# Tuning an antibody Fv against a cyanobacterial VapC toxin

The target is a VapC family toxin from a type II toxin-antitoxin system of Cyanophyceae. The site combines hydrophobic helix surfaces with neighbouring polar loops.

Target sequence: MTLDYVLDSNIFILLFNDQLDEPIPEGRLGFSVITEIELLSFAGLSDEDGQLIRQQLQVLERLPLDEAVSERAIRLRRRFRLKTPDAIVVASALVADAVLLTNDQQLLGVEGLRARALKMREAR

Starting Fv: VH: EVQLLESGGGLVQPGGSLRLSCAASGFTLSKYNMAWVRQAPGKGLEWVSLLNPSGDDSYYADSVKGRFTISRDNSKNTLFLQMNRLRVEDTAVYFCVRGSSKFVSAFDLWGRGTLVTVSS VL: DIQMTQSPSTLSASVGDRVTMTCRASQTQILRLAWYQQKPGKAPKLLIYQINNLYSGIPSRFSGSGSGTEFTLTISSLQPDDVATYYCQQRNGGYTFGLGTKVEIK

Binder residues carry HC (heavy chain) or LC (light chain), and unprefixed residues are the target's. Numbering is sequential along each chain. Structures and outcomes are all computed, not measured: binding changes reflect how a model rates each variant's predicted interface. Each trial mutates the reference, the best design so far.

## Trial 1

LC N53->D replaces a hydrogen-bond partner of Q55, and LC Y95->I removes a ring that packs against and hydrogen bonds to D18 and R121. The variant ranks far worse, with no reliable pose. Isoleucine may fit poorly where a flat ring lay, though the new charge could also be responsible.

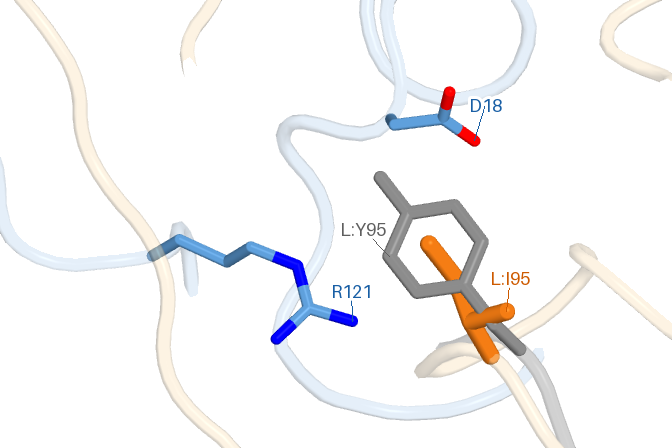
LC Y95->I beside D18 and R121, with the old side chain gray, the new one orange and target residues blue. In every panel, a dashed line is a polar contact in that particular model; a bond that most other predictions lack is treated as absent in the text.

## Trial 2

LC Q29->K changes a residue touching L29 and bonding to the G27 backbone, while LC R91->K alters a salt bridge to D18. The pair is predicted to be strongly deleterious, and the model cannot place the binder. Lysine keeps arginine's charge but lacks its forked hydrogen-bonding head, which may matter.

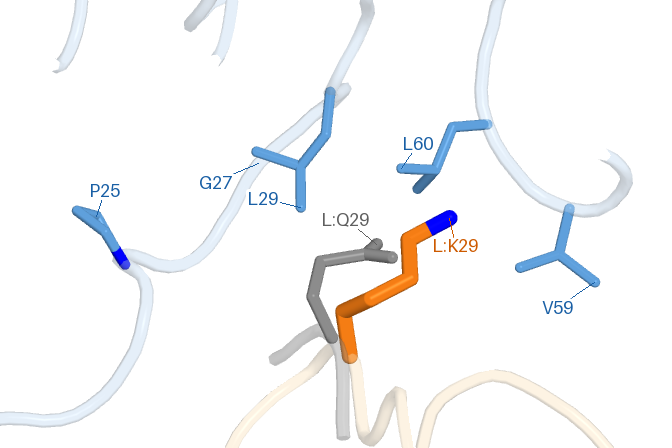
LC Q29->K near P25, G27, L29, V59 and L60.

## Trial 3

The mutations are LC T28->H, LC L31->V and LC N53->L. The threonine grazes I24 to E26, the leucine touches L15 and bonds to Q56 through its backbone, and the asparagine bonds to Q55. By the model, binding becomes much less likely. No dependable pose emerges, but valine's shorter reach and the lost amide are plausible costs.

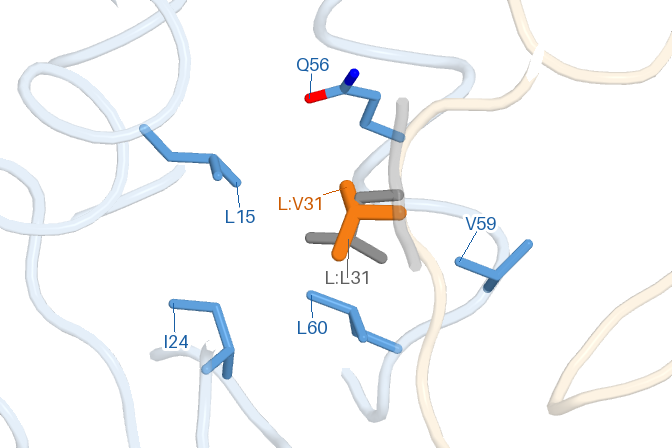
LC L31->V near L15, I24, Q56, V59 and L60.

## Trial 4

LC L31->G, LC R32->Y and LC R91->Y change the leucine on L15 and both arginines paired with D18. LC R32 also rests on L15 and F16 and bonds to the L15 backbone. This ranks far worse, without a settled pose, perhaps because D18 loses its positive partners while glycine strips away packing.

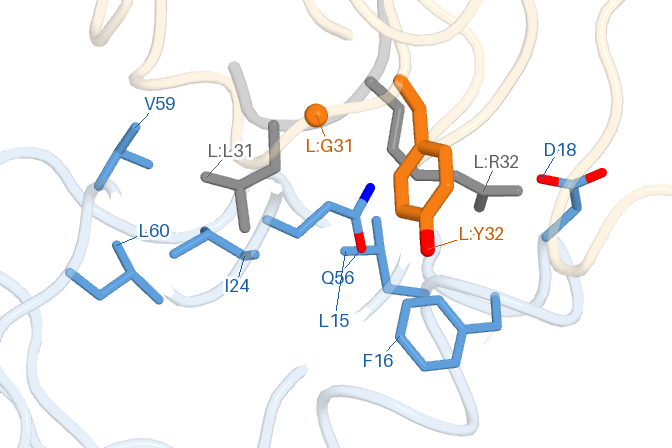
LC R32->Y and LC L31->G near L15, F16 and D18, with the variant laid onto the earlier pose.

## Trial 5

LC R32->K, LC N53->P and LC Y95->F alter contacts with L15, F16 and D18, with Q55, and with D18 and R121, respectively. The predicted effect is severely deleterious, leaving the pose uncertain. Proline could distort CDR-L2, and lysine may not reproduce arginine's bonds, but these effects cannot be separated.

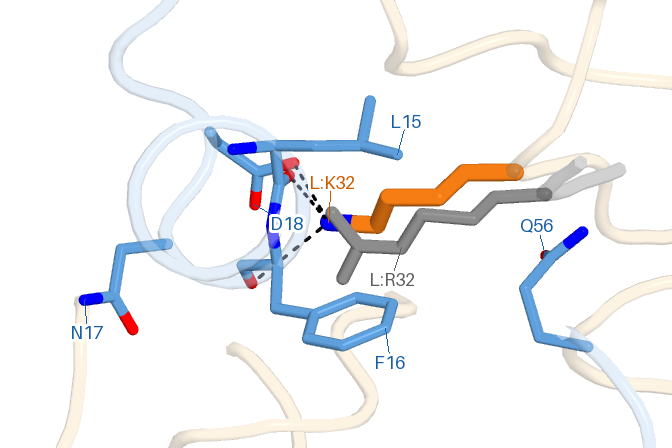
LC R32->K near L15, F16, N17, D18 and Q56.

## Trial 6

HC S58->L changes a residue whose backbone bonds to that of R124. HC F103->V shrinks a ring lying against F16, L45, D49, L52 and I53. The ranking drops sharply, and no convincing complex forms. Valine is probably too small to cover this largely hydrophobic patch.

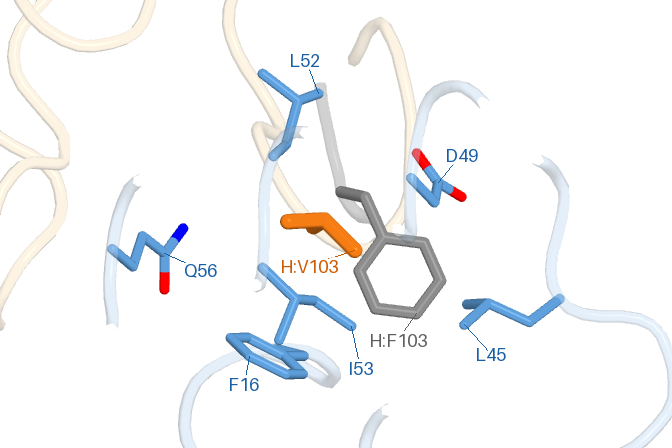
HC F103->V among F16, L45, D49, L52 and I53.

## Trial 7

HC S58->H, LC T28->S and LC N53->R change the backbone partner of R124, a marginal contact with I24 to E26, and a partner of Q55. The variant ranks worse. Yet the histidine and arginine keep the old bonds and add packing, while the serine touches P23 and bonds to the I24 backbone. These contacts do not explain the decline.

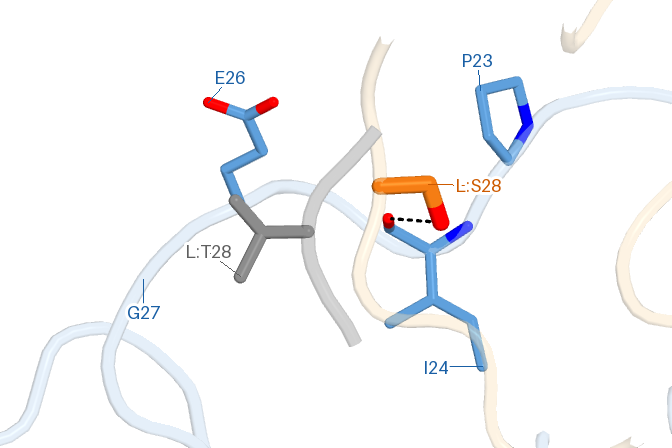
LC T28->S near P23, I24, E26 and G27.

## Trial 8

HC N52->R and LC I30->L replace residues without lasting target contacts, and HC S58->T changes the backbone partner of R124. The combination is predicted to be beneficial, and all three carry forward.

HC R52 reaches N17 and Q19, bonding to the N17 backbone. LC L30 settles against L15, I24, L29, Q56 and L60, where leucine's branching may fit better than isoleucine's. Together these seem to outweigh HC T58 losing the R124 bond and HC K102 leaving F16 and N17.

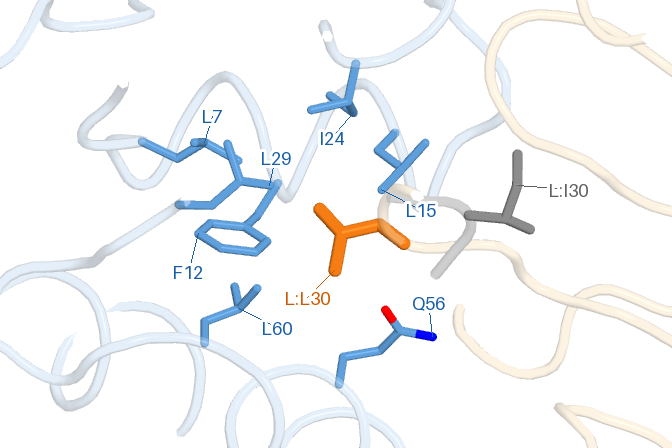
LC I30->L among L15, I24, L29, Q56 and L60.

## Trial 9

HC S101->I removes a hydroxyl bonded to D49, and LC L30->E changes the leucine lying against L15, I24, L29 and L60. The model finds this much less likely to bind and offers no trustworthy pose. Both likely mismatch their surroundings, putting hydrocarbon beside an acid and charge in a greasy pocket.

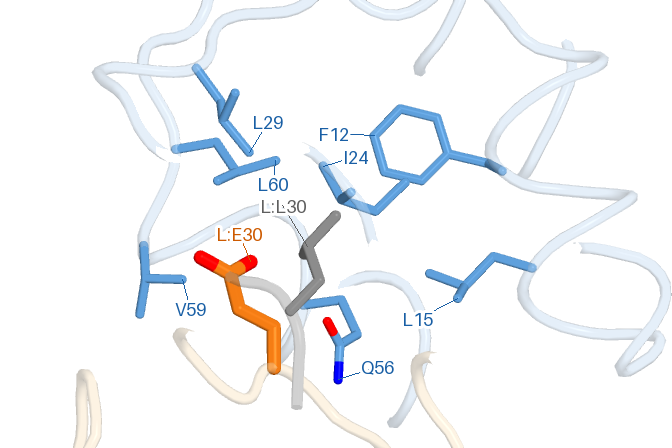
LC L30->E near L15, I24, L29 and L60, with the variant laid onto the earlier pose.

## Trial 10

HC A106->R lengthens a residue with no stable contact. LC Y95->F removes the hydroxyl from a ring that now only packs on D18 and R121. This ranks better and becomes the reference.

HC R106 forms salt bridges with E48 and D49, the likeliest source of the gain, and LC F95 keeps the packing. HC V104 and HC S105 engage F16 as HC F103 leaves it. Evidently LC Y95->F, also present in trial 5, is tolerated in this background.

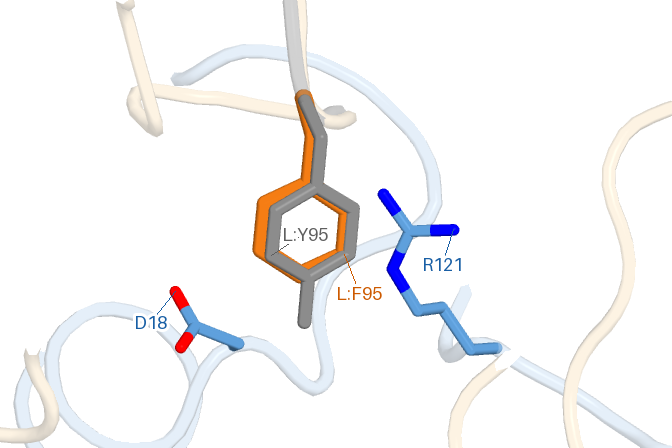
LC Y95->F beside D18 and R121.

## Trial 11

LC Q27->R changes a residue resting on P23 and E26, while LC N52->S and LC N53->K replace amides bonded to Q55. A large deleterious effect is predicted, with no clear pose. Disturbing both Q55 partners may be costly, although the arginine could contribute.

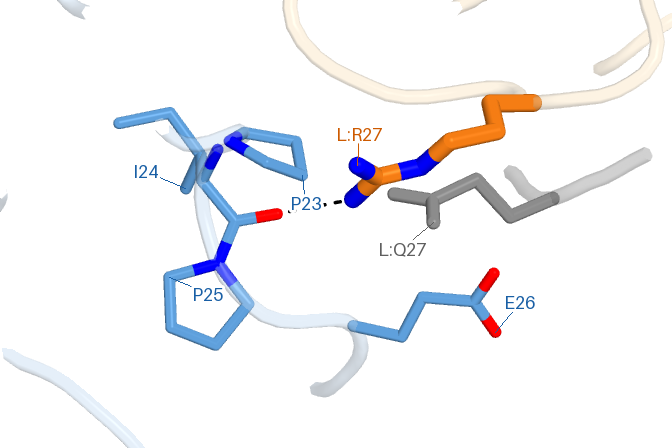
LC Q27->R beside P23, I24, P25 and E26.

## Trial 12

HC Y59->F alters a ring on R121 and E122, and LC R91->V removes a salt bridge to D18. The result ranks far worse. The pose shifts: HC F59 lies on Q19, LC V91 makes no lasting contact, and HC S101 and HC V104 leave D49. The salt bridge may help hold the binder's orientation.

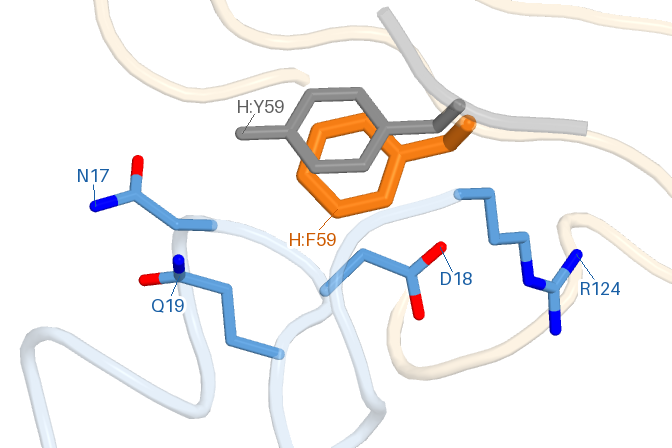
HC Y59->F near N17, D18, Q19 and R124, with the old binder laid onto the new pose.

## Trial 13

HC S105->G and LC R32->G remove side chains from residues that bond to both D18 and the F16 backbone. Binding is far less likely by the model, which finds no firm pose. The glycines probably dismantle this polar network and loosen their loops.

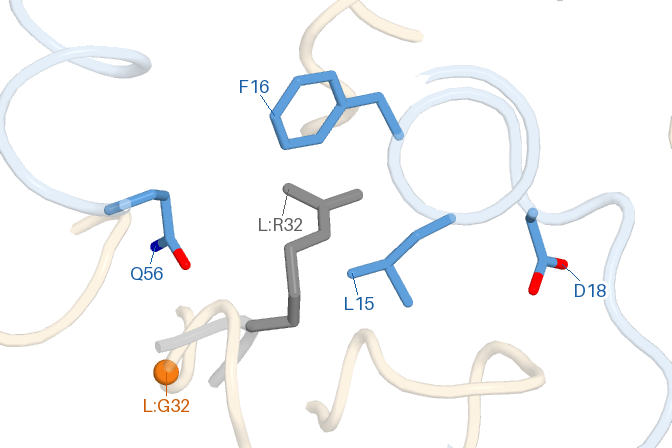
LC R32->G near L15, F16, D18 and Q56.

## Trial 14

HC N33->Y replaces a hydrogen-bond partner of N17, and LC R32->I changes the arginine spanning L15, F16 and D18. The pair is predicted to be deleterious. HC Y33 still bonds to N17 and adds packing. LC I32 keeps touching L15 and F16 but loses the salt bridge and backbone bond, suggesting that packing covers only part of arginine's job.

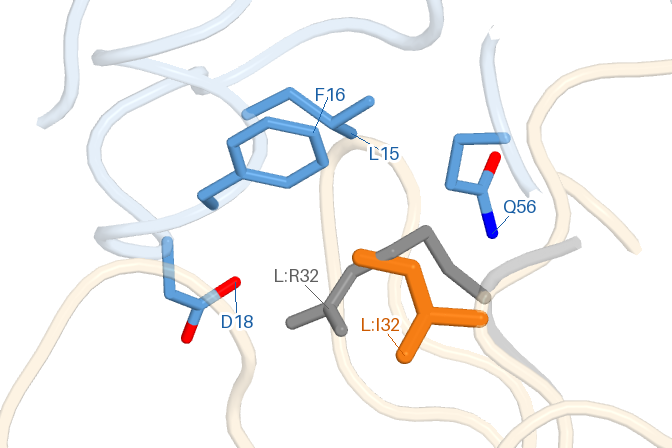
LC R32->I near L15, F16, D18 and Q56.

## Trial 15

HC V104->F enlarges a residue on F16, D49, L52 and I53, while LC I51->T changes one without steady contacts. The model rates this as more likely to bind, so both are kept.

HC F104 packs against F16, L52 and I53 and takes over the backbone bond to F16 from HC S105, which also releases D18. HC F103 regains F16. LC T51 still makes no steady contact, so fuller aromatic coverage of the hydrophobic patch is the probable reason.

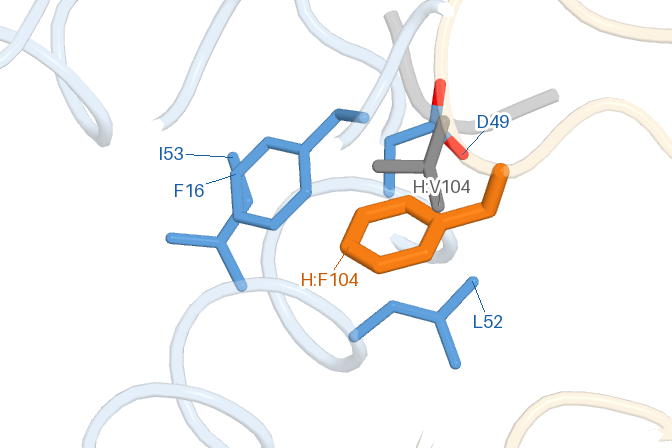
HC V104->F among F16, D49, L52 and I53.

## Trial 16

LC N52->S shortens a partner of Q55, and LC R91->S replaces an arginine paired with D18. The variant ranks worse. LC S52 keeps its bond, but LC S91 only brushes L15 and D18. The missing salt bridge is the likelier cost, perhaps cushioned by HC S105 bonding to D18 again.

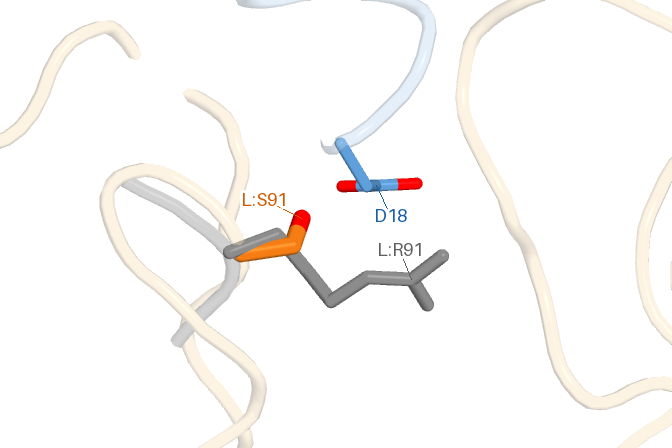
LC R91->S beside D18.

## What this target wants

The best design comes from trial 15 and ranks far better than the start, with a confidently predicted interface. It carries HC N52->R, HC S58->T, HC V104->F, HC A106->R, LC I30->L, LC I51->T and LC Y95->F.

Final Fv: VH: EVQLLESGGGLVQPGGSLRLSCAASGFTLSKYNMAWVRQAPGKGLEWVSLLRPSGDDTYYADSVKGRFTISRDNSKNTLFLQMNRLRVEDTAVYFCVRGSSKFFSRFDLWGRGTLVTVSS VL: DIQMTQSPSTLSASVGDRVTMTCRASQTQLLRLAWYQQKPGKAPKLLIYQTNNLYSGIPSRFSGSGSGTEFTLTISSLQPDDVATYYCQQRNGGFTFGLGTKVEIK

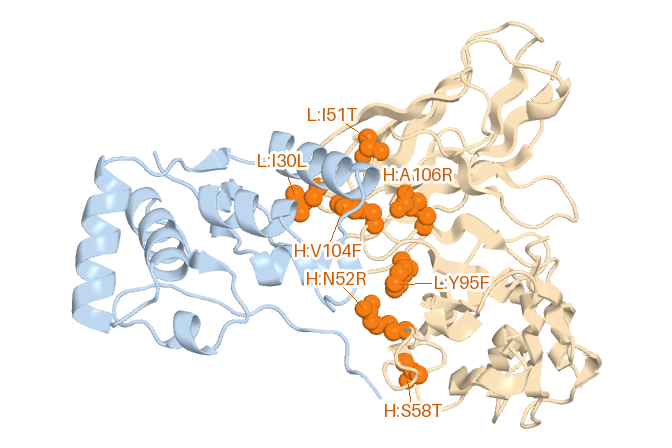
The final complex, target pale blue and binder pale orange, with side chains that differ from the start as orange spheres.

Because mutations always came in groups, individual roles are inferred. The predictions favor aromatic rings at HC F103 and HC F104 over the patch around F16, L45, L52 and I53, and a leucine at LC L30 against I24 and L29. They favor arginines at the polar edges: LC R32 and LC R91 for D18, HC R106 for E48 and D49, and HC R52 for the N17 backbone. A ring at LC F95 suits the surface by D18 without needing a hydroxyl, and the amides of LC N52 and LC N53 suit Q55.

The predictions argue against shrinking HC F103, putting charge at LC L30, or replacing either arginine at D18, even with lysine. Every variant that changes LC N53 also ranks worse, including one that gains contacts, so extra contact alone is a poor guide.